# Designing a nanobody against a bacterial peroxiredoxin

The target is a peroxiredoxin from Pseudomonadota: MDLLMIVSTPKAEPIALGLAGAAGRSGVEWGVFFTNDGVKALASADLVAALSSATISIACQDSWQHHMGEVRCPVELGSQTNNSLAVADAAKIVSL

The starting nanobody, numbered sequentially along its chain: EVQLVESGGGLVQAGGSLRLSCVASGIDISNDRLAWYRQPPGNERDWVATIRGDRTLYADSVKGRFTVSRDNAKNTLYLQMNSLEPEDTATYYCWDQNNYIWGQGTLVTVSS

Structure prediction before any mutation:
């Protein structure tokens, strides 16, 4: 994986959307992990559509349950262990 | 107090139409990304439609039947629902993405 984005605040949504668009246009292999309050960014239909070009998109299961409750998660739910494995495999990491 | 209040839900026969309103108070929503979600009985809350500026997006299940719009002078978001089907039965919620606020919901029941 060339790039992993970690989204930990909903205020990062515009930046994540811009980076997702750029990564999709450039053809790099990229992924994203949503954690803490950052899971709220997944209520953005624009961002979710942009994730179609990602190799992996995961939201922290505990964070999702805490912040989003009964809302269907549009990406795979995972754990901090999934994030640790993705970080170890990524060439570059951007924390937002 | 900041809040979003949905109205316009009710009982309608299949093939019918309803218009939902979401009125914001305590905030100005005229430049916000706004959305409708729906929660069928016993199910998760699913995305329905989004409006940002002049751009609109729709879930595949409602494309061509539902129209999202807003009236900035009235600080109100709308959902026009046409050709309603029993599968559209749900509590409908409005969502302000800029402020991370949900409305209380309005129930729509579509009978066959």
């Amino acid at each position: 994986m060339d790039l992993l984005m970690i989204v930990s605040t909903p205020k990062a949504e515009p930046i994540a959307l811009g980076l997702a668009g750029a990564a999709g246009r450039s053809g790099v292999e990229w992924g994203v992990f949503f954690t803490n309050d950052g899971v709220k960014a997944l209520a953005s239909a624009d961002l979710v559509a942009a994730l179609s070009s990602a190799t992996i998109s995961i939201a922290c299961q505990d964070s999702w349950q805490h912040h989003m409750g009964e809302v269907r998660c549009p990406v795979e739910l995972g754990s901090q262990t999934n994030n640790s494995l993705a970080v170890a495999d990524a060439a570059k990491i951007v924390s937002l | 107090e900041v809040q979003l209040v949905e109205s316009g839900g009710g009982l309608v026969q299949a093939g019918g139409s309803l218009r939902l309103s979401c009125v914001a108070s305590g905030i100005d929503i005229s430049n916000d990304r706004l959305a409708w979600y729906r929660q069928p009985p016993g199910n998760e809350r699913d995305w329905v439609a989004t409006i940002r500026g002049d751009r609109t997006l729709y879930a595949d299940s409602v494309k061509g039947r539902f129209t999202v719009s807003r009236d900035n002078a009235k600080n109100t978001l709308y959902l026009q629902m046409n050709s309603l089907e029993p599968e559209d039965t749900a509590t409908y919620y409005c969502w302000d993405q800029n402020n991370y606020i949900w409305g209380q919901g309005t129930l729509v029941t579509v009978s066959s």

Every structure and binding effect described here is inferred by computation, and none is measured.

1. Q: In the binder, CDR2 Leu57 rests against target Ala45, and CDR3 Tyr100 against target Pro10 and Lys40. Is a variant changing leucine 57 to tyrosine and tyrosine 100 to tryptophan predicted to be the better binder?
A: No, it is predicted to be comparable, so the starting design remains the reference. Tyr57 adds a hydrogen bond to target Asp46, while Trp100 trades target Pro10 for Met68. Binder Tyr37 loses a hydrogen bond and binder Arg55 a salt bridge, so gains and losses may cancel.

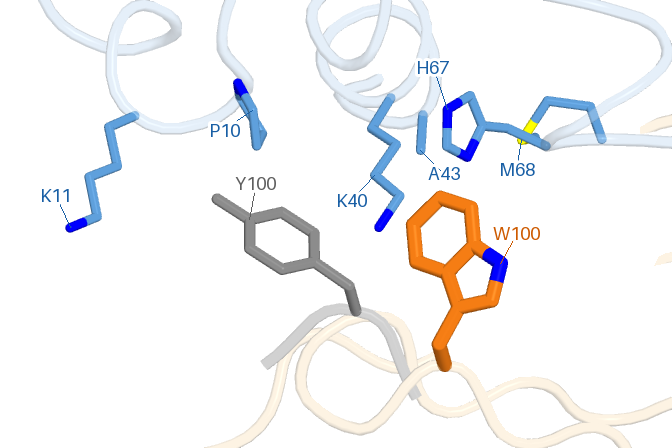
Tyrosine 100 to tryptophan near target Pro10, Lys40 and Met68, with the old side chain gray, the new one orange and target residues blue. Each close-up shows one of several predicted models, with close polar atoms joined by dashes; the discussion ignores those that don't recur across predictions.

2. Q: The binder's CDR2 Arg55 forms a salt bridge with target Asp46, and CDR3 Gln97 lies against target Ala43 and Ser44. I'm tempted to skip changing arginine 55 to asparagine and glutamine 97 to leucine. Would I miss a better predicted binder?
A: No, predicted binding declines, and the reference stays. No reliable complex emerges. Leucine cannot make glutamine's side-chain hydrogen bonds, which may matter beside a serine, but the two changes are not separated.

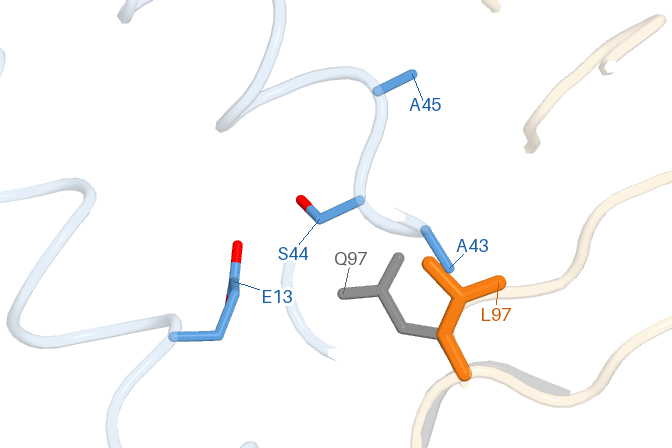
Glutamine 97 to leucine near target Ala43 and Ser44.

3. Q: The binder's CDR2 Arg52 also pairs with target Asp46, and Tyr100 covers target Pro10 and Lys40. How does changing arginine 52 to tyrosine and tyrosine 100 to glycine alter the modelled interaction?
A: It is diminished, and neither change is kept. The binder's placement becomes uncertain. Glycine leaves no side chain to cover that patch, a plausible cost, though a salt bridge is removed as well.

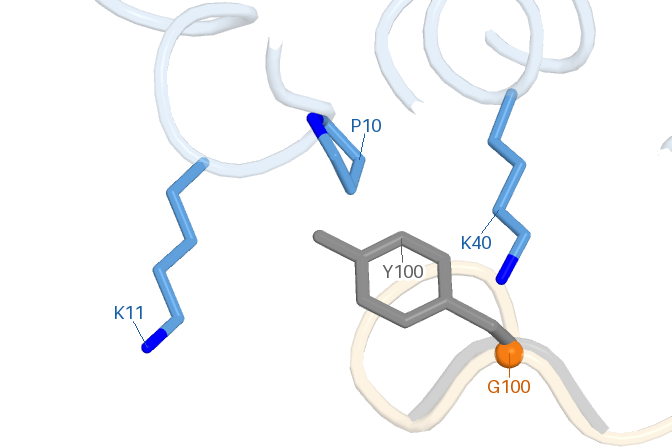
Tyrosine 100 to glycine, laid onto the reference pose, near target Pro10, Lys11 and Lys40.

4. Q: Binder Leu57 touches target Ala45. Is predicted binding tighter or looser after changing leucine 57 to phenylalanine alone?
A: Looser, so leucine stays. There is no dependable pose to inspect. Size alone is a poor explanation, since tyrosine is tolerated in round 1, albeit alongside another change. Perhaps a ring here needs a hydroxyl to offer target Asp46.

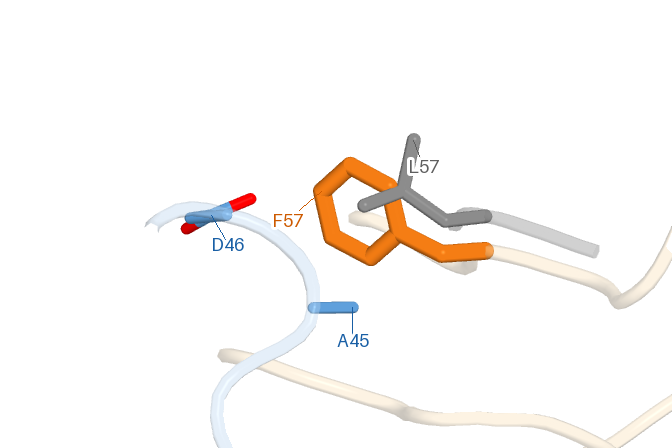
Leucine 57 to phenylalanine beside target Ala45 and Asp46.

5. Q: Binder Arg55 pairs with target Asp46, Leu57 meets target Ala45, and Tyr100 meets target Pro10 and Lys40. Is a variant changing arginine 55 to isoleucine, leucine 57 to phenylalanine and tyrosine 100 to isoleucine predicted to bind better?
A: No, it is predicted to bind worse, with no trustworthy pose, and the reference holds. Phe57 is unfavorable by itself, so we learn little about either isoleucine.

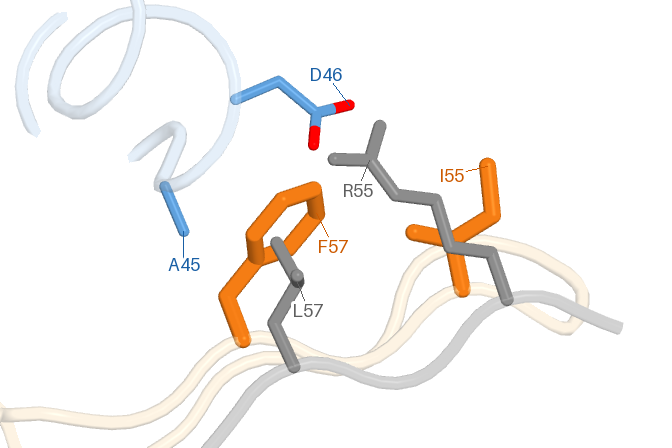
Leucine 57 to phenylalanine and arginine 55 to isoleucine near target Ala45 and Asp46.

6. Q: The binder's CDR1 Arg33 makes a salt bridge with target Glu13 and a hydrogen bond to target Ser44, while Arg55 and Tyr100 sit as before. Suppose I pass over arginine 33 to asparagine, arginine 55 to asparagine and tyrosine 100 to phenylalanine. Would I miss a better predicted binder?
A: Yes, this trio is predicted to bind far better and becomes the reference. Neither asparagine holds a steady contact, but Phe100 adds target Lys11 to Pro10 and Lys40. Binder Arg52 now reaches target Glu13, Leu57 touches target Asp46, and Gln97 hydrogen-bonds to the backbone of target Ser44. Thinning a cluster of arginines may let their neighbors settle, though no single change can be credited.

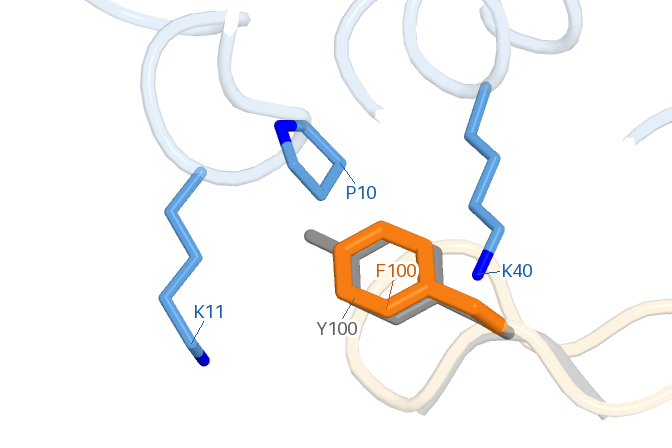
Tyrosine 100 to phenylalanine near target Pro10, Lys11 and Lys40.

7. Q: In the binder's CDR2, Thr50 grazes target Ala45, and Arg52 bridges target Glu13 and Asp46. What does changing threonine 50 to valine and arginine 52 to valine do to the modelled interaction?
A: It is greatly diminished, and both changes are discarded. No convincing complex forms. With Arg33 and Arg55 already gone, this removes the remaining positive partner for those two acids, a likely cause.

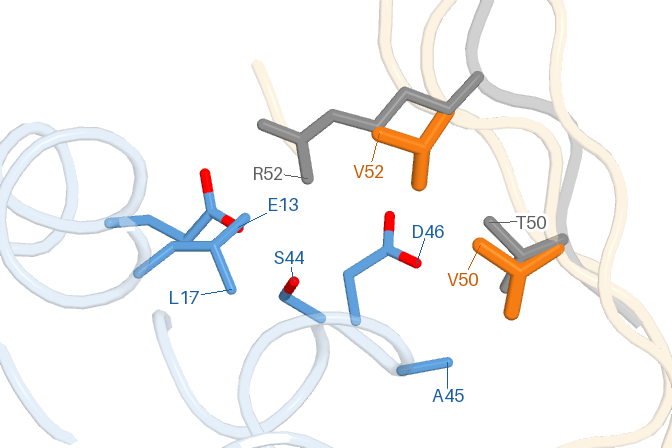
Arginine 52 to valine and threonine 50 to valine, laid onto the reference pose, near target Glu13, Ala45 and Asp46.

8. Q: Binder Thr50 only brushes target Ala45, and Phe100 lies on target Pro10, Lys11 and Lys40. Tighter or looser predicted binding after threonine 50 to arginine and phenylalanine 100 to leucine?
A: Tighter, and this is the new reference. Arg50 forms a salt bridge with target Asp46, and Leu100 keeps all three neighbors, so that patch seems not to need a ring. Binder Gln39 fits closer to target Glu70, while Leu57 slips away from target Ala45 and Asp46. The new charge pair may help, but it is not tested alone.

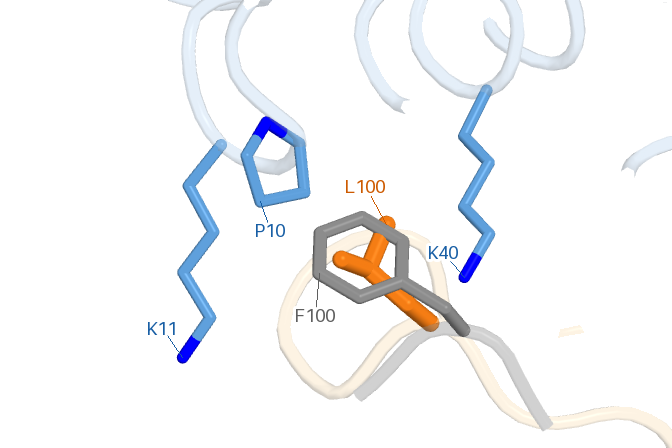
Phenylalanine 100 to leucine near target Pro10, Lys11 and Lys40.

9. Q: Binder Arg50 pairs with target Asp46, Leu57 skims target Ala45 and Asp46, and CDR3 Asn98 skims target Lys11. Is a variant changing arginine 50 to threonine, leucine 57 to phenylalanine and asparagine 98 to glutamate predicted to bind better?
A: No, far worse is predicted, and the reference stands. Without a reliable pose, contacts cannot explain it. Phe57 is a suspect from round 4, although the lost salt bridge or the added negative charge could contribute.

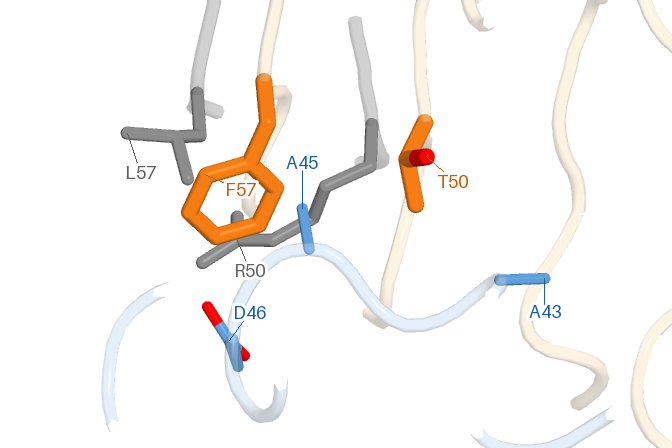
Leucine 57 to phenylalanine and arginine 50 to threonine near target Ala45 and Asp46.

10. Q: Binder Asn33 has only a glancing contact with target Glu13, Ser44 and Asp46, while Arg50 pairs with that same Asp46. If I leave out asparagine 33 to lysine with arginine 50 to threonine, do I miss a better predicted binder?
A: No, predicted binding is about the same, and the reference is unchanged. Lys33 bridges both target acids and hydrogen-bonds to target Ser44, while Thr50 gives up the salt bridge. Binder Leu57 regains target Ala45, and Leu100 loses target Lys11. One positive charge seems to stand in for another.

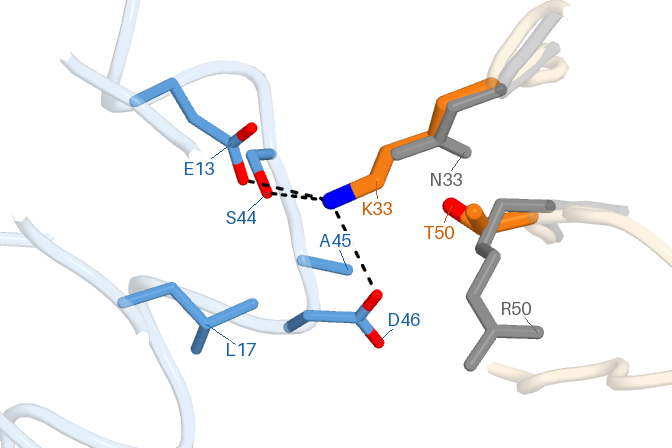
Asparagine 33 to lysine and arginine 50 to threonine near target Glu13, Ser44, Ala45 and Asp46.

11. Q: Again binder Asn33 hovers by target Glu13, Ser44 and Asp46, Arg50 pairs with target Asp46, and Asn98 brushes target Lys11. How do asparagine 33 to aspartate, arginine 50 to phenylalanine and asparagine 98 to proline affect the modelled interaction?
A: It is sharply weakened, and none is kept. The pose is unresolved. Replacing a positive charge with a nearby negative one probably repels the target's acids, and proline may also distort CDR3.

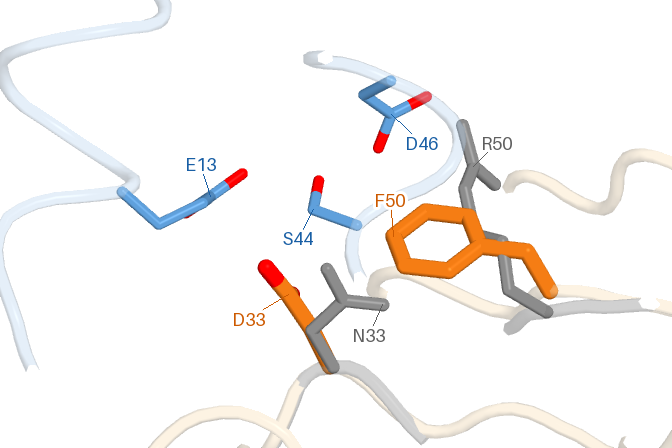
Arginine 50 to phenylalanine and asparagine 33 to aspartate, laid onto the reference pose, near target Glu13, Ser44 and Asp46.

12. Q: In the binder's CDR3, Trp95 covers target Ala43. Gln97 touches target Ala43 and Ser44 and hydrogen-bonds to the target backbone at Lys40 and Ser44. Is predicted binding tighter or looser after tryptophan 95 to valine and glutamine 97 to asparagine?
A: Much looser, so both residues stay. No credible pose remains. Valine probably covers too little of the alanine, and asparagine, one carbon shorter than glutamine, may not reach the backbone. Either could be responsible.

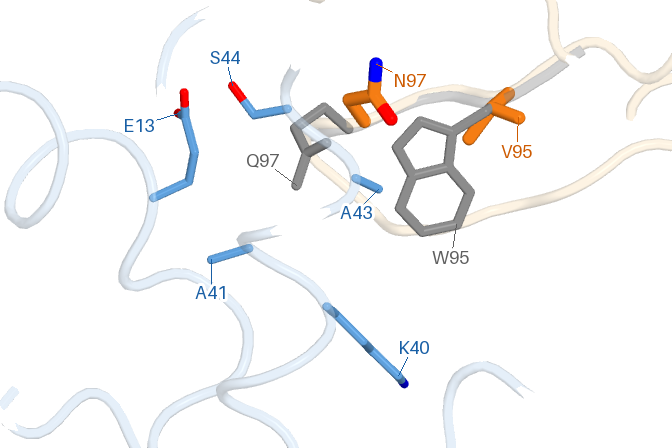
Glutamine 97 to asparagine and tryptophan 95 to valine, laid onto the reference pose, near target Lys40, Ala43 and Ser44.

13. Q: Binder Asn33 still skims target Glu13, Ser44 and Asp46, and Arg52 by now has no lasting target contact. Is a variant changing asparagine 33 to lysine and arginine 52 to tyrosine predicted to bind better?
A: Yes, it is predicted to bind better and becomes the reference. Lys33 forms salt bridges with target Glu13 and Asp46, Tyr52 holds no steady contact, and Gln97 eases off target Ala43. Unlike in round 10, Arg50 is retained. The lysine's bridges are a plausible source of the gain, though removing an idle arginine could also help.

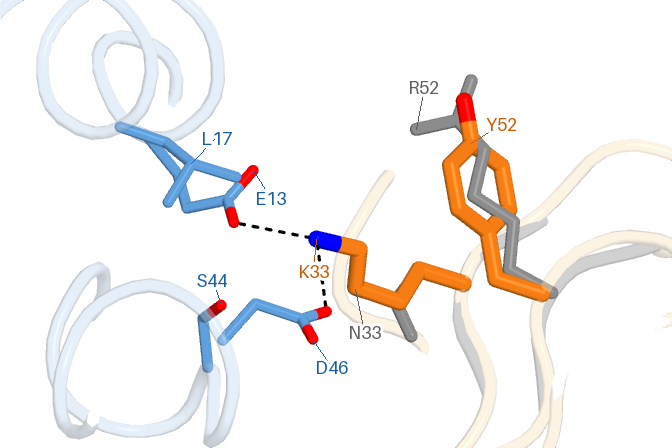
Asparagine 33 to lysine and arginine 52 to tyrosine near target Glu13, Ser44 and Asp46.

14. Q: Binder Lys33 bridges target Glu13 and Asp46, Trp95 covers target Ala43, and Gln97 bonds to the target backbone at Lys40 and Ser44. Would skipping lysine 33 to arginine, tryptophan 95 to leucine and glutamine 97 to asparagine cost me a better predicted binder?
A: No, predicted binding falls steeply, and the reference holds. The binder finds no clear placement. Arginine preserves the charge, so suspicion falls more on shrinking residues 95 and 97, as in round 12.

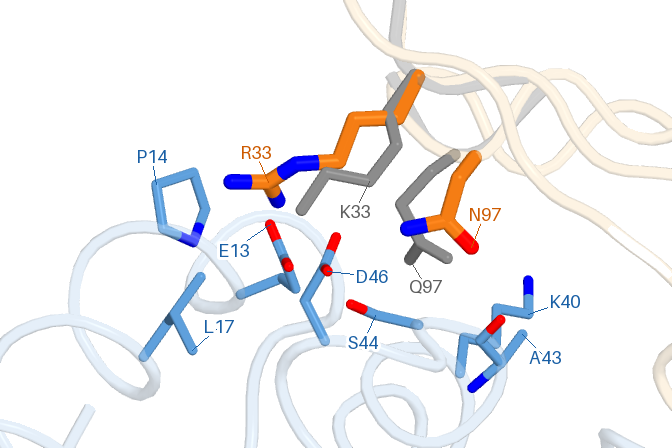
Glutamine 97 to asparagine and lysine 33 to arginine, laid onto the reference pose, near target Glu13, Lys40, Ser44 and Asp46.

15. Q: Binder Arg50 shares target Asp46 with Lys33. How does changing arginine 50 to histidine, by itself, alter the modelled interaction?
A: It is enhanced, and this becomes the reference. His50 nestles against target Ala45 and Asp46 without a salt bridge. Lys33 draws closer to both target acids and gains a hydrogen bond to target Ser44, while Leu100 loses target Lys11. With lysine supplying the charge, a compact polar ring may fit better than a second long, positive side chain.

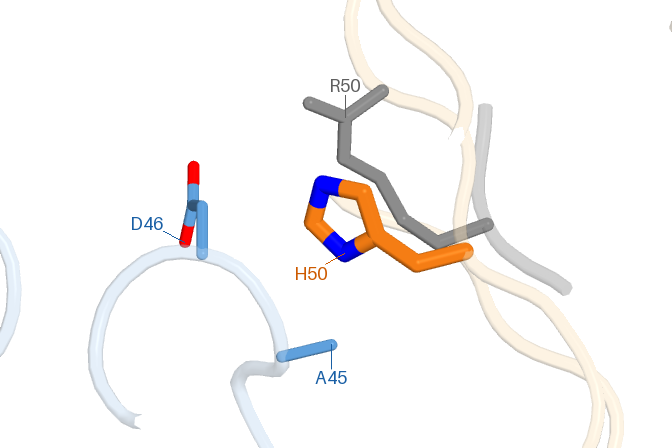
Arginine 50 to histidine beside target Ala45 and Asp46.

16. Q: Binder Lys33 engages target Glu13, Ser44 and Asp46, and Gln97 engages target Lys40, Ala43 and Ser44. Tighter or looser predicted binding after lysine 33 to serine and glutamine 97 to serine?
A: Far looser, with no dependable pose, and neither change is kept. Serine is uncharged and probably too short for either role, though we cannot apportion the loss.

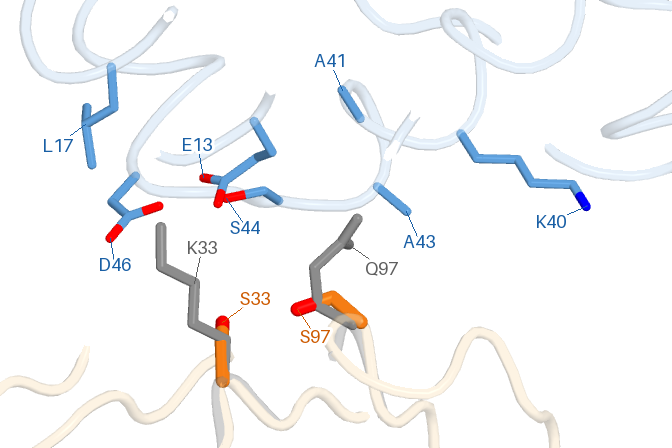
Lysine 33 to serine and glutamine 97 to serine, laid onto the reference pose, near target Glu13, Lys40, Ser44 and Asp46.

17. Q: Binder Leu100 rests on target Pro10 and Lys40. Is the leucine 100 to glycine variant predicted to be the better binder?
A: No, it is predicted to be far worse, so leucine stays. No reliable complex survives this single change. Glycine likely uncovers the proline ring and the lysine's carbon chain, and may make CDR3 floppier.

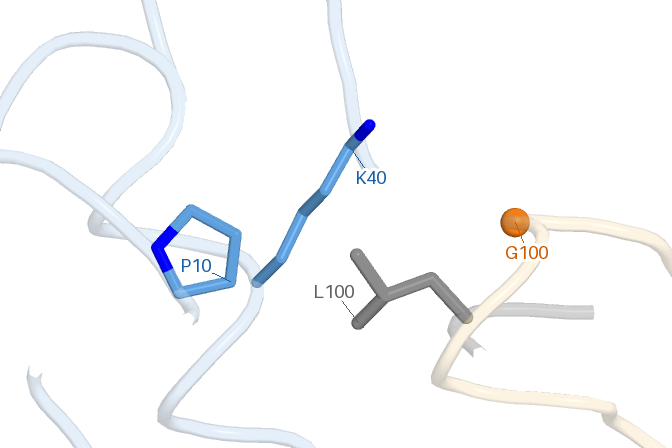
Leucine 100 to glycine near target Pro10 and Lys40.

The best design overall comes from round 15: EVQLVESGGGLVQAGGSLRLSCVASGIDISNDKLAWYRQPPGNERDWVAHIYGDNTLYADSVKGRFTVSRDNAKNTLYLQMNSLEPEDTATYYCWDQNNLIWGQGTLVTVSS

It differs from the start at Lys33, His50, Tyr52, Asn55 and Leu100, and is predicted to bind far better, with a confidently modelled interface.

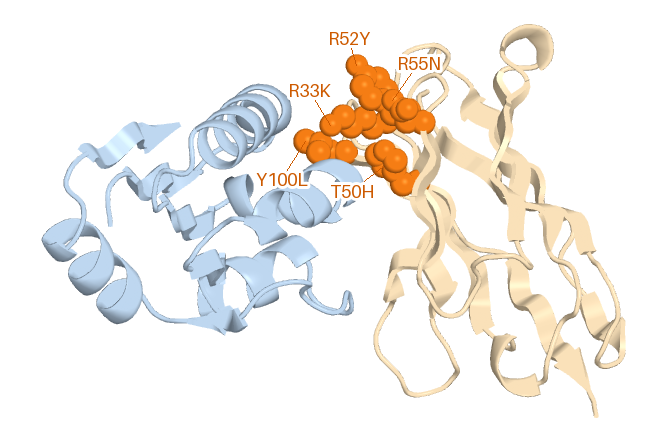
The final complex, with the target pale blue, the binder pale orange and side chains that differ from the start as orange spheres.

What does this target want from a binder? For its helical acids Glu13 and Asp46, the predictions favor one well-placed positive charge, lysine at binder position 33, with histidine at 50 and leucine at 57 against target Ala45 and Asp46. They favor a substantial hydrophobic side chain at binder position 100, such as leucine or phenylalanine, over target Pro10 and Lys40. They also favor keeping binder Trp95 on target Ala43 and Gln97 within reach of the target backbone, though neither is changed alone.

The binder's framework, never varied here, carries the rest. Tyr37 and Trp47 meet target Ala43 and Ala45, while Tyr37, Gln39, Glu44, Arg45, Asp46 and Trp102 hold the target's Glu70 to Arg72 loop through hydrogen bonds, salt bridges and close packing.

The predictions most directly disfavor glycine at binder position 100 and phenylalanine at 57. On the evidence of combined changes, they also argue against smaller side chains at 95 and 97, and against leaving the target's two acids without a positive partner.